# Mutations at a nanobody interface with a death-on-curing family toxin

The target is a death-on-curing family toxin from a type II toxin-antitoxin system of Gammaproteobacteria. The site is a largely helical surface bordered by loops, with aromatic, aliphatic and acidic side chains close together.

Target sequence: MDELSVYYFDVSHAISLHDWIIQETGGLPGIYPDGKGKLESMLEHIKNDVYYPTFEEKLVHLIYSINKLHIFLDGNKRSSLVLANYLLELNGYDYCIKSFLLKWKISLFGLPKVK

Starting nanobody sequence: QVQLQESGGGLVQAGGSLRLSCAVSGSVSSINIMDWYRQAPGKQRELVASLSSSGIQFYADSVKGRFTITRDNAKNTVYLQMNSLKPEDTAVYYCHAYSRRAYSGGEPYHYWGQGTQVTVSS

Computed backbone of the complex, before any changes:
Amino acid sequence: MDELSVYYFDVSHAISLHDWIIQETGGLPGIYPDGKGKLESMLEHIKNDVYYPTFEEKLVHLIYSINKLHIFLDGNKRSSLVLANYLLELNGYDYCIKSFLLKWKISLFGLPKVK
Amino acid sequence: QVQLQESGGGLVQAGGSLRLSCAVSGSVSSINIMDWYRQAPGKQRELVASLSSSGIQFYADSVKGRFTITRDNAKNTVYLQMNSLKPEDTAVYYCHAYSRRAYSGGEPYHYWGQGTQVTVSS
Repeated sequence: MDELSVYYFDVSHAISLHDWIIQETGGLPGIYPDGKGKLESMLEHIKNDVYYPTFEEKLVHLIYSINKLHIFLDGNKRSSLVLANYLLELNGYDYCIKSFLLKWKISLFGLPKVK
Repeated sequence: QVQLQESGGGLVQAGGSLRLSCAVSGSVSSINIMDWYRQAPGKQRELVASLSSSGIQFYADSVKGRFTITRDNAKNTVYLQMNSLKPEDTAVYYCHAYSRRAYSGGEPYHYWGQGTQVTVSS
């Protein structure tokens, strides 16, 4: 059986991309003291095909977890979208995360804001 | 399928600038990520800067604010503008391309240039 292999970024890439997002769009840089560990655990968790058998489920969980866990001091929503786009690009998809959310009618409504 | 050729390396004094070029040929439209890596003698190769096809940029902490990655699609060339160079930036710089297609069932492709030497004297 030919299974699609998913390529993942690591926690260091995620933090560096957040720094870039803040630099480009403004806000407070940085990550909460327990944020790196939470992010690392979440990135390992989405690799589990038993819990997340499709790429789409992994992608949705990535977006929600960054917002739900309050990983970064600022820019969690922006970062979740950029990181989701990066995951799409790493795996060779030619569509963007906003088109994906619209197609599946997934709402960002109620996602937490950075405190 | 994809060939990468770096140029623009050389010897420069601390505080100076260099612009590296990476000419890309072959199946250019299949490339997802273009990167610059560097490797100093006795050290592991490290990612310096990255540029996705959608324009997402990534920089190592050691080069933020000094280096800029850009792309000229008309020339199929990726650049690394290196300003305020330090002796610590001395390394062989490698252009790297990452190519992966959804649904291919195949493995991703990694393409490397031969490298270009950058030497920063104090």

All structures and outcomes here reflect how a predictive model sees the interface, and none is measured in a laboratory. Residues are numbered sequentially along each chain, not by an antibody scheme.

In the starting design, the nanobody's CDR2 loop lies against the target's helices, hydrogen bonding to target Glu89 and touching target Trp20 and Tyr86. CDR3 reaches target Tyr7 and the stretch from Leu90 to Tyr93. Each new design mutates the incumbent, the best nanobody so far, and is compared with it.

## CDR2 and the helical face

The first design changes serine 53 to arginine in CDR2, where the serine hydrogen bonds to target Glu89. Computed binding goes up, and Arg53 is carried forward. Position 53 now bonds to Glu89 through its backbone, and binder Ser54 gains a hydrogen bond to target Asn85. A positive charge may suit this acidic neighborhood, although no salt bridge appears.

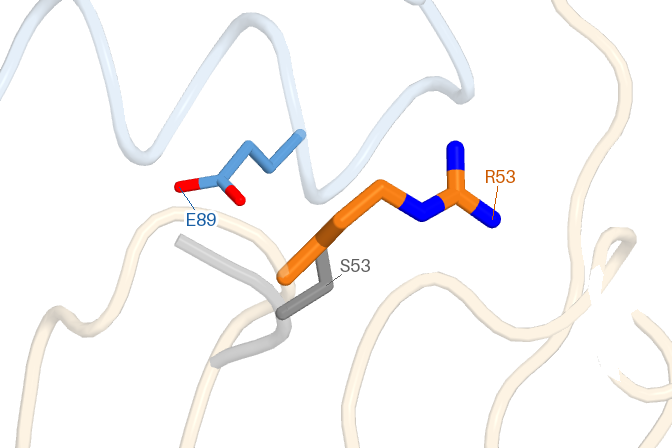
Serine 53 to arginine beside target Glu89, with the old side chain in gray, the new one in orange and the target in blue. Each close-up shows one of several predicted models, with close polar atoms joined by dashes; the text counts only contacts that most of the models share.

Isoleucine 56 to phenylalanine alters a side chain that rests against target Trp20, Val82, Asn85 and Tyr86. The design is a poorer predicted binder and is set aside. The model cannot place it with confidence, so its contacts are unknown. The patch is largely hydrophobic, but a rigid ring may be too bulky for it.

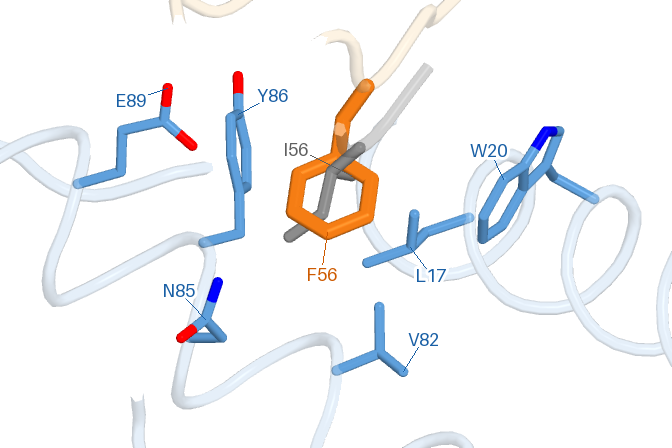
Isoleucine 56 to phenylalanine among target Trp20, Val82, Asn85 and Tyr86.

Binder Ser52 touches target Tyr86 and hydrogen bonds to target Glu89. Mutating serine 52 to methionine brings a large predicted loss, and the incumbent stands. No reliable arrangement of the complex emerges. Methionine lacks the hydroxyl and is considerably longer, so both a lost bond and crowding are plausible causes.

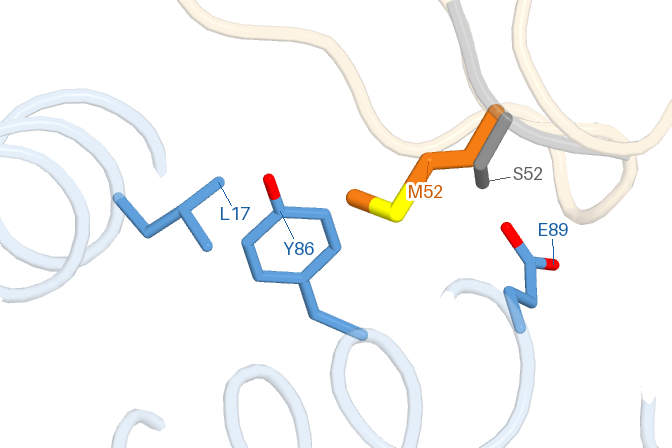
Serine 52 to methionine near target Leu17, Tyr86 and Glu89.

Isoleucine 56 to leucine shifts the branch point of the side chain facing target Trp20, Val82, Asn85 and Tyr86. Computed binding is essentially unchanged, and Ile56 stays. Leucine keeps these contacts except the one with Asn85, while binder Tyr103 loses touch with target Tyr93. An aliphatic residue of the same size apparently serves about equally well.

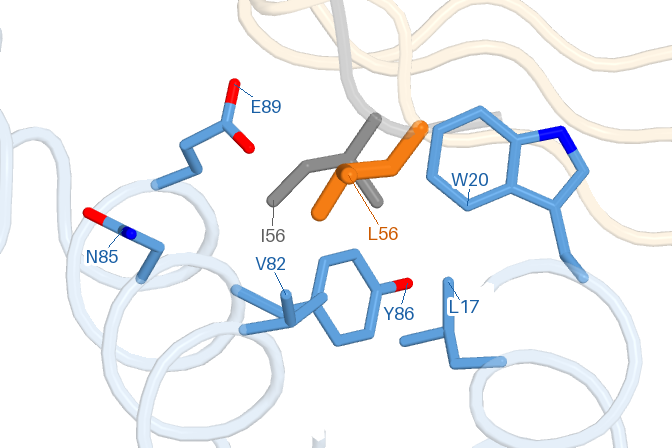
Isoleucine 56 to leucine, shown with target Trp20, Val82, Asn85 and Tyr86.

Serine 52 to tyrosine puts an aromatic ring and its hydroxyl in place of the small residue that meets target Tyr86 and Glu89. By the model, this design is far less likely to bind, and it is dropped. Its position on the target is unresolved. Taken with the methionine result, this suggests that space at position 52 is limited and that a hydroxyl cannot make up for bulk.

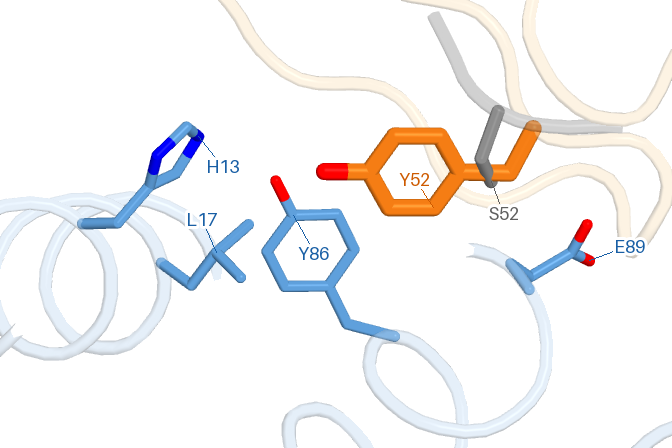
Serine 52 to tyrosine alongside target His13, Leu17, Tyr86 and Glu89.

The next design combines serine 52 to threonine with phenylalanine 58 to tyrosine. The serine contacts target Tyr86 and Glu89, and the phenylalanine lies against target His13 and Ser16. The result is a large predicted gain, and both mutations enter the incumbent. Thr52 retains the serine's interactions and also packs against Glu89, while Tyr58 keeps the old ring's contacts. The backbone of neighboring binder Tyr59 gains a hydrogen bond to target Ser16. These modest additions may improve the fit of the loop, but their separate contributions are unknown.

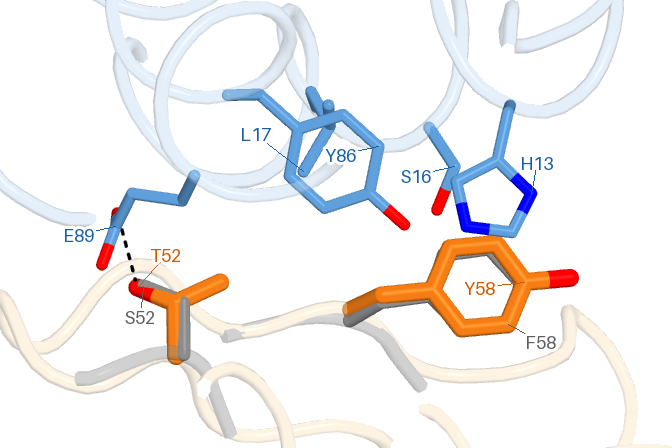
Serine 52 to threonine and phenylalanine 58 to tyrosine, with target His13, Ser16, Tyr86 and Glu89.

## Contacts around target Leu90 and the adjoining loops

In CDR3, binder Tyr98 leans on target Leu90 and hydrogen bonds to its backbone. Changing tyrosine 98 to phenylalanine is predicted to weaken binding greatly, so the tyrosine is retained. Phe98 touches target Leu90 and Tyr7 but cannot form the hydrogen bond. Backbone bonds from binder Tyr59 to target Ser16 and from binder Ala102 to target Gly92 also disappear. Since only a hydroxyl is removed, its bond probably helps to position the wider interface.

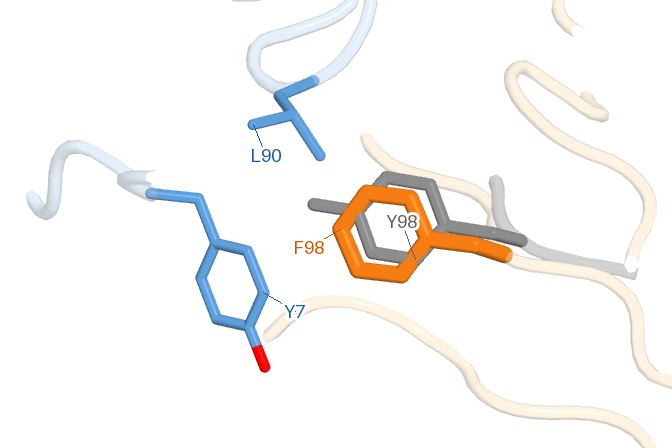
Tyrosine 98 to phenylalanine next to target Tyr7 and Leu90.

Another design pairs isoleucine 56 to aspartate with tyrosine 98 to arginine, replacing the residues that engage the target's Trp20 patch and Leu90, respectively. Computed binding falls sharply, and neither mutation is kept. The model yields no dependable structure for the complex. Placing charges against nonpolar surfaces is likely to be costly because they must shed water, though the loss cannot be assigned to either mutation alone.

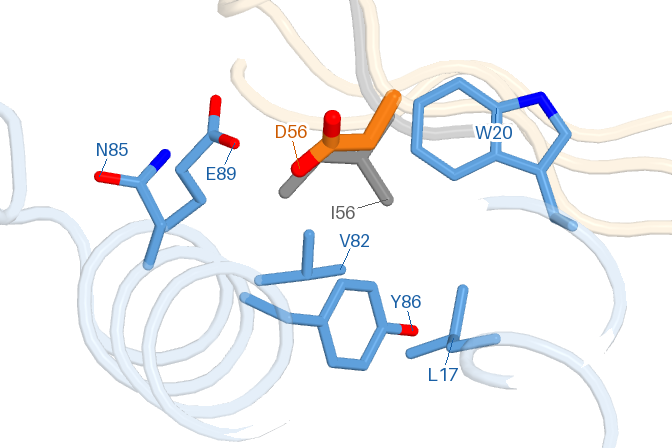
Isoleucine 56 to aspartate, laid onto the earlier design's pose, with target Trp20, Val82 and Tyr86.

Asparagine 32 to serine shortens a CDR1 residue that only grazes target Glu89 and Gly92. The design is a much poorer predicted binder, and Asn32 remains. Serine makes the same marginal contacts, but hydrogen bonds are lost between binder Tyr59 and target Ser16, binder Arg100 and target Asn91, and binder Ala102 and target Gly92. The local contacts do not explain this result. Asn32 may support the shape of nearby binder loops.

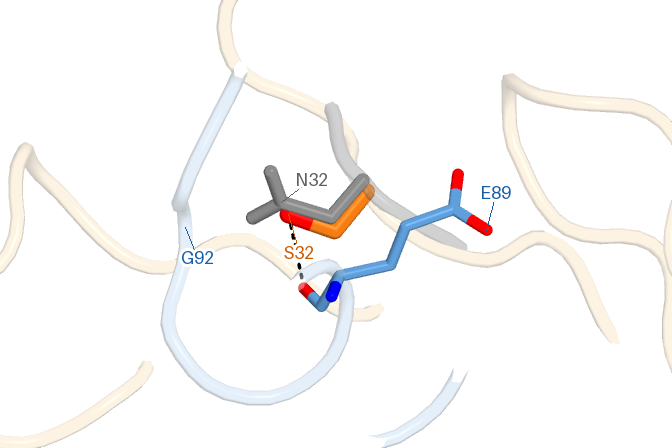
Asparagine 32 to serine near target Glu89 and Gly92.

Binder Arg100 in CDR3 lies along target Tyr7 and Asn91, hydrogen bonding to Asn91 and to the backbone of target Ser5. With arginine 100 to threonine, the predicted loss is large and the incumbent is unchanged. The model does not settle on a binding geometry. A short, branched side chain probably cannot span the distance that arginine covers between these parts of the target.

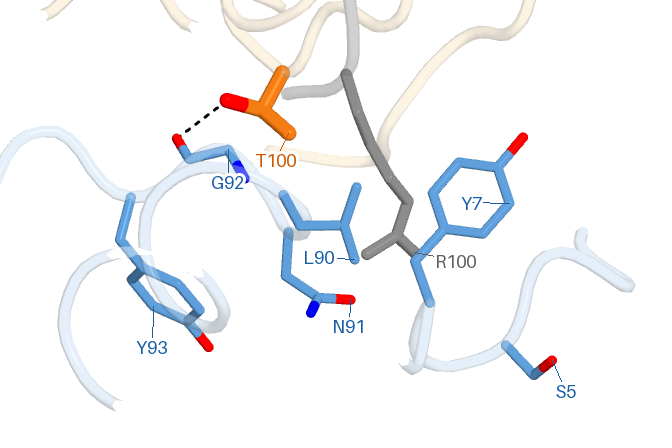
Arginine 100 to threonine amid target Ser5, Tyr7, Asn91 and their neighbors.

## The target helix bearing His13, Ser16 and Trp20

Tyrosine 58 to isoleucine replaces the CDR2 ring that sits against target His13 and Ser16. The model rates this design far less likely to bind, and it is not adopted. Ile58 contacts target Leu17 and Tyr86 instead, and the backbone bond from binder Tyr59 to target Ser16 is lost. Both phenylalanine and tyrosine reach His13 and Ser16, which suggests that a flat ring suits this surface better than a branched aliphatic group.

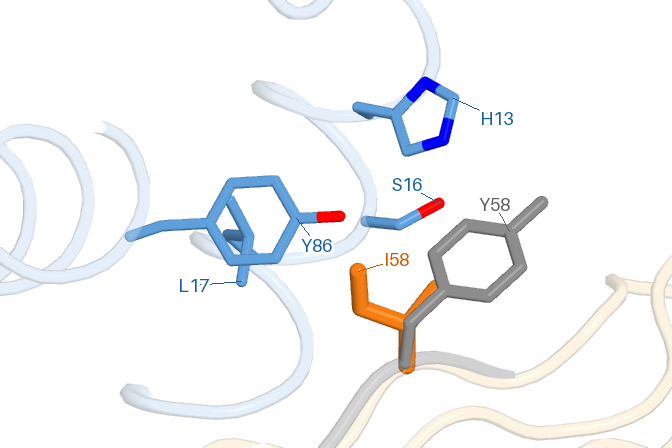
Tyrosine 58 to isoleucine with target His13, Ser16, Leu17 and Tyr86.

Tyrosine 58 to isoleucine is then combined with tyrosine 98 to phenylalanine, altering both the ring at target His13 and Ser16 and the residue bonded to target Leu90. Computed binding drops steeply, and both tyrosines stay. No trustworthy placement is obtained. Each mutation causes a large predicted loss alone, and there is no sign that one compensates for the other.

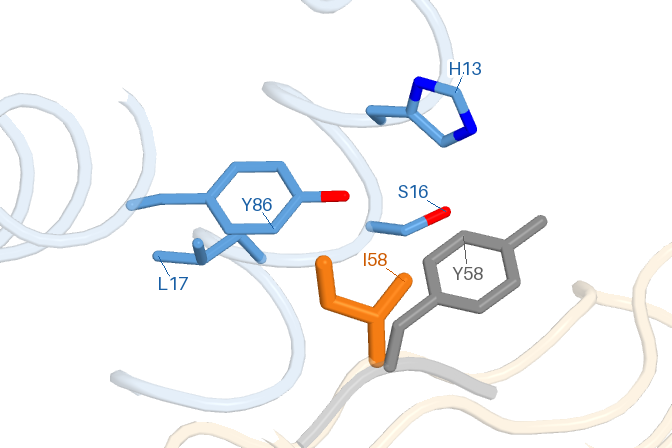
Tyrosine 58 to isoleucine in the paired design, beside target His13, Ser16, Leu17 and Tyr86.

Binder Gln57 in CDR2 rests on target Trp20. Mutating glutamine 57 to tryptophan gives a much poorer predicted binder, which is discarded. The modelled complex is too uncertain to show new contacts. Aromatic rings can stack favorably, but a large ring here may not fit without displacing the loop.

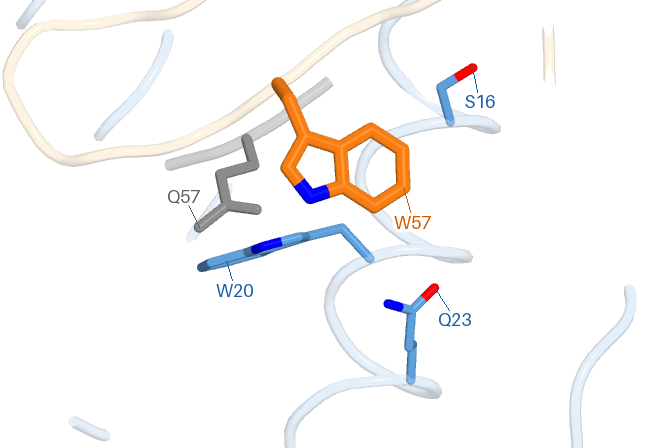
Glutamine 57 to tryptophan near target Ser16, Trp20 and Gln23.

Isoleucine 56 to alanine leaves a methyl group where the side chain meets target Trp20, Val82, Asn85 and Tyr86. Computed binding goes down, so Ile56 is kept. Alanine reaches only Trp20. With leucine about equal and phenylalanine a predicted loss, the patch appears to prefer a medium-sized aliphatic residue.

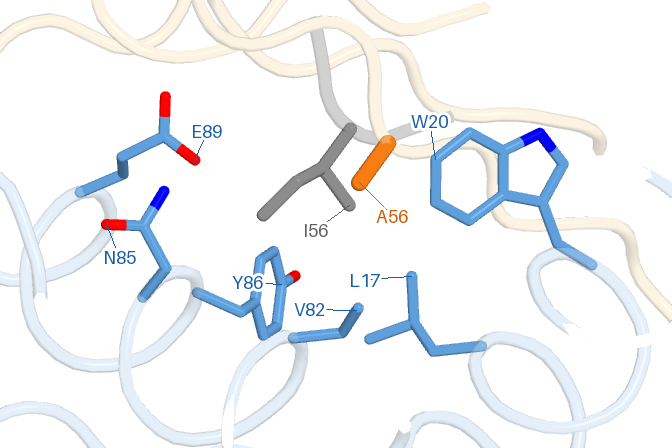
Isoleucine 56 to alanine facing target Trp20, Val82, Asn85 and Tyr86.

Glutamine 57 to tyrosine and tyrosine 58 to arginine together change the residues lying on target Trp20 and on target His13 and Ser16. The pair is predicted to weaken binding substantially and is not carried forward. Tyr57 still touches Trp20 and hydrogen bonds to it and to target Glu24. Arg58 contacts His13 and Ser16 and hydrogen bonds to His13. However, binder Ile33 and Ile56 both lose contact with target Tyr86, and binder Tyr59 loses its bond to Ser16. The new polar interactions may come at the expense of more valuable packing, although this design does not separate the two mutations.

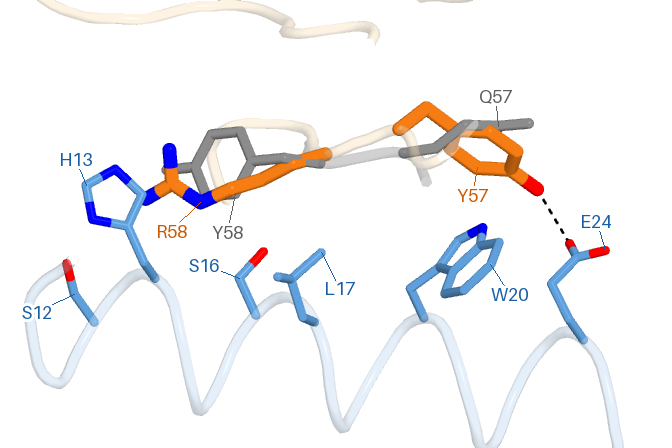
Glutamine 57 to tyrosine and tyrosine 58 to arginine, with target His13, Ser16, Trp20 and Glu24.

## CDR3 beside target Asn91 and Gly92

Arginine 101 to asparagine changes a CDR3 residue that makes only glancing contact with target Asn91 and Gly92. The design is a better predicted binder and becomes the incumbent. Asn101 touches the same residues just as lightly, but binder Tyr103 now lies against target Asp94 and hydrogen bonds to it. The benefit is probably indirect, with the smaller, neutral residue allowing CDR3 to settle differently.

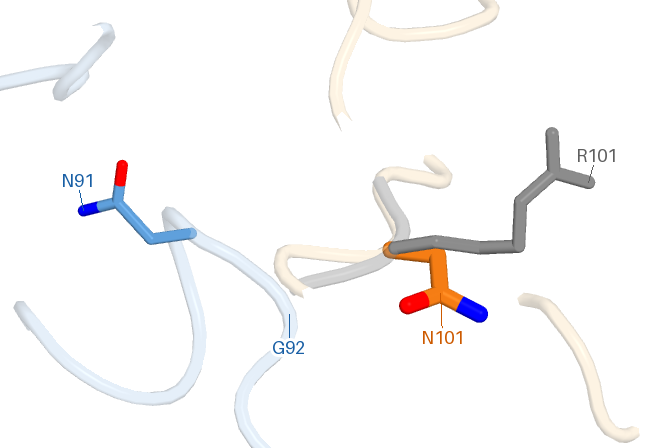
Arginine 101 to asparagine beside target Asn91 and Gly92.

## The whole interface

The best design overall carries serine 52 to threonine, serine 53 to arginine, phenylalanine 58 to tyrosine and arginine 101 to asparagine. It is a far better predicted binder than the starting nanobody, and its interface is modelled with confidence.

Final nanobody sequence: QVQLQESGGGLVQAGGSLRLSCAVSGSVSSINIMDWYRQAPGKQRELVASLTRSGIQYYADSVKGRFTITRDNAKNTVYLQMNSLKPEDTAVYYCHAYSRNAYSGGEPYHYWGQGTQVTVSS

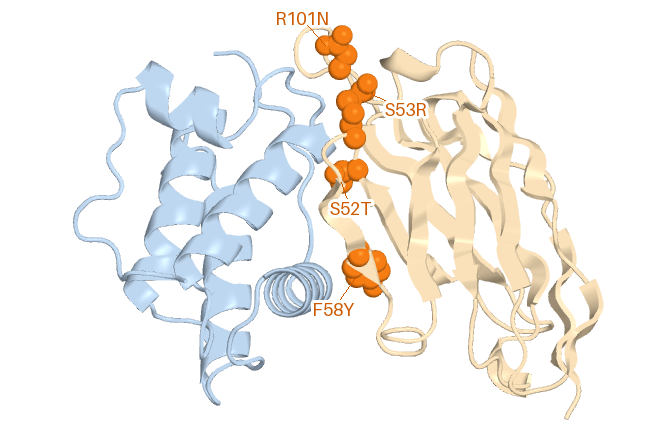
The whole final complex, with the target in pale blue, the binder in pale orange and side chains that differ from the start as orange spheres.

The predictions favor a CDR2 that fits closely against the target's helices. Binder position 52 suits a small hydroxyl residue bonded to target Glu89, with further bonds to that glutamate from Ser54 and the backbone of Arg53. Position 56 suits isoleucine or leucine against target Trp20, Val82 and Tyr86. Glutamine is preferred at 57, and an aromatic ring at 58 covers target His13 and Ser16. Thr52 and Tyr58 are supported as a pair.

In CDR3, the predictions favor Tyr98, whose hydroxyl reaches the backbone of target Leu90, and the long side chain of Arg100 against target Tyr7 and Asn91. Asparagine is favored at binder positions 32 and 101, even though neither makes much direct contact.

The model disfavors bulky residues at binder positions 52 and 57, a ring or a very small side chain at 56, and isoleucine at 58. It also disfavors removing the hydroxyl at 98 or shortening the side chains at 32 and 100. Added hydrogen bonds do not ensure a predicted gain when packing against target Tyr86 and the backbone bond to target Ser16 are given up in exchange.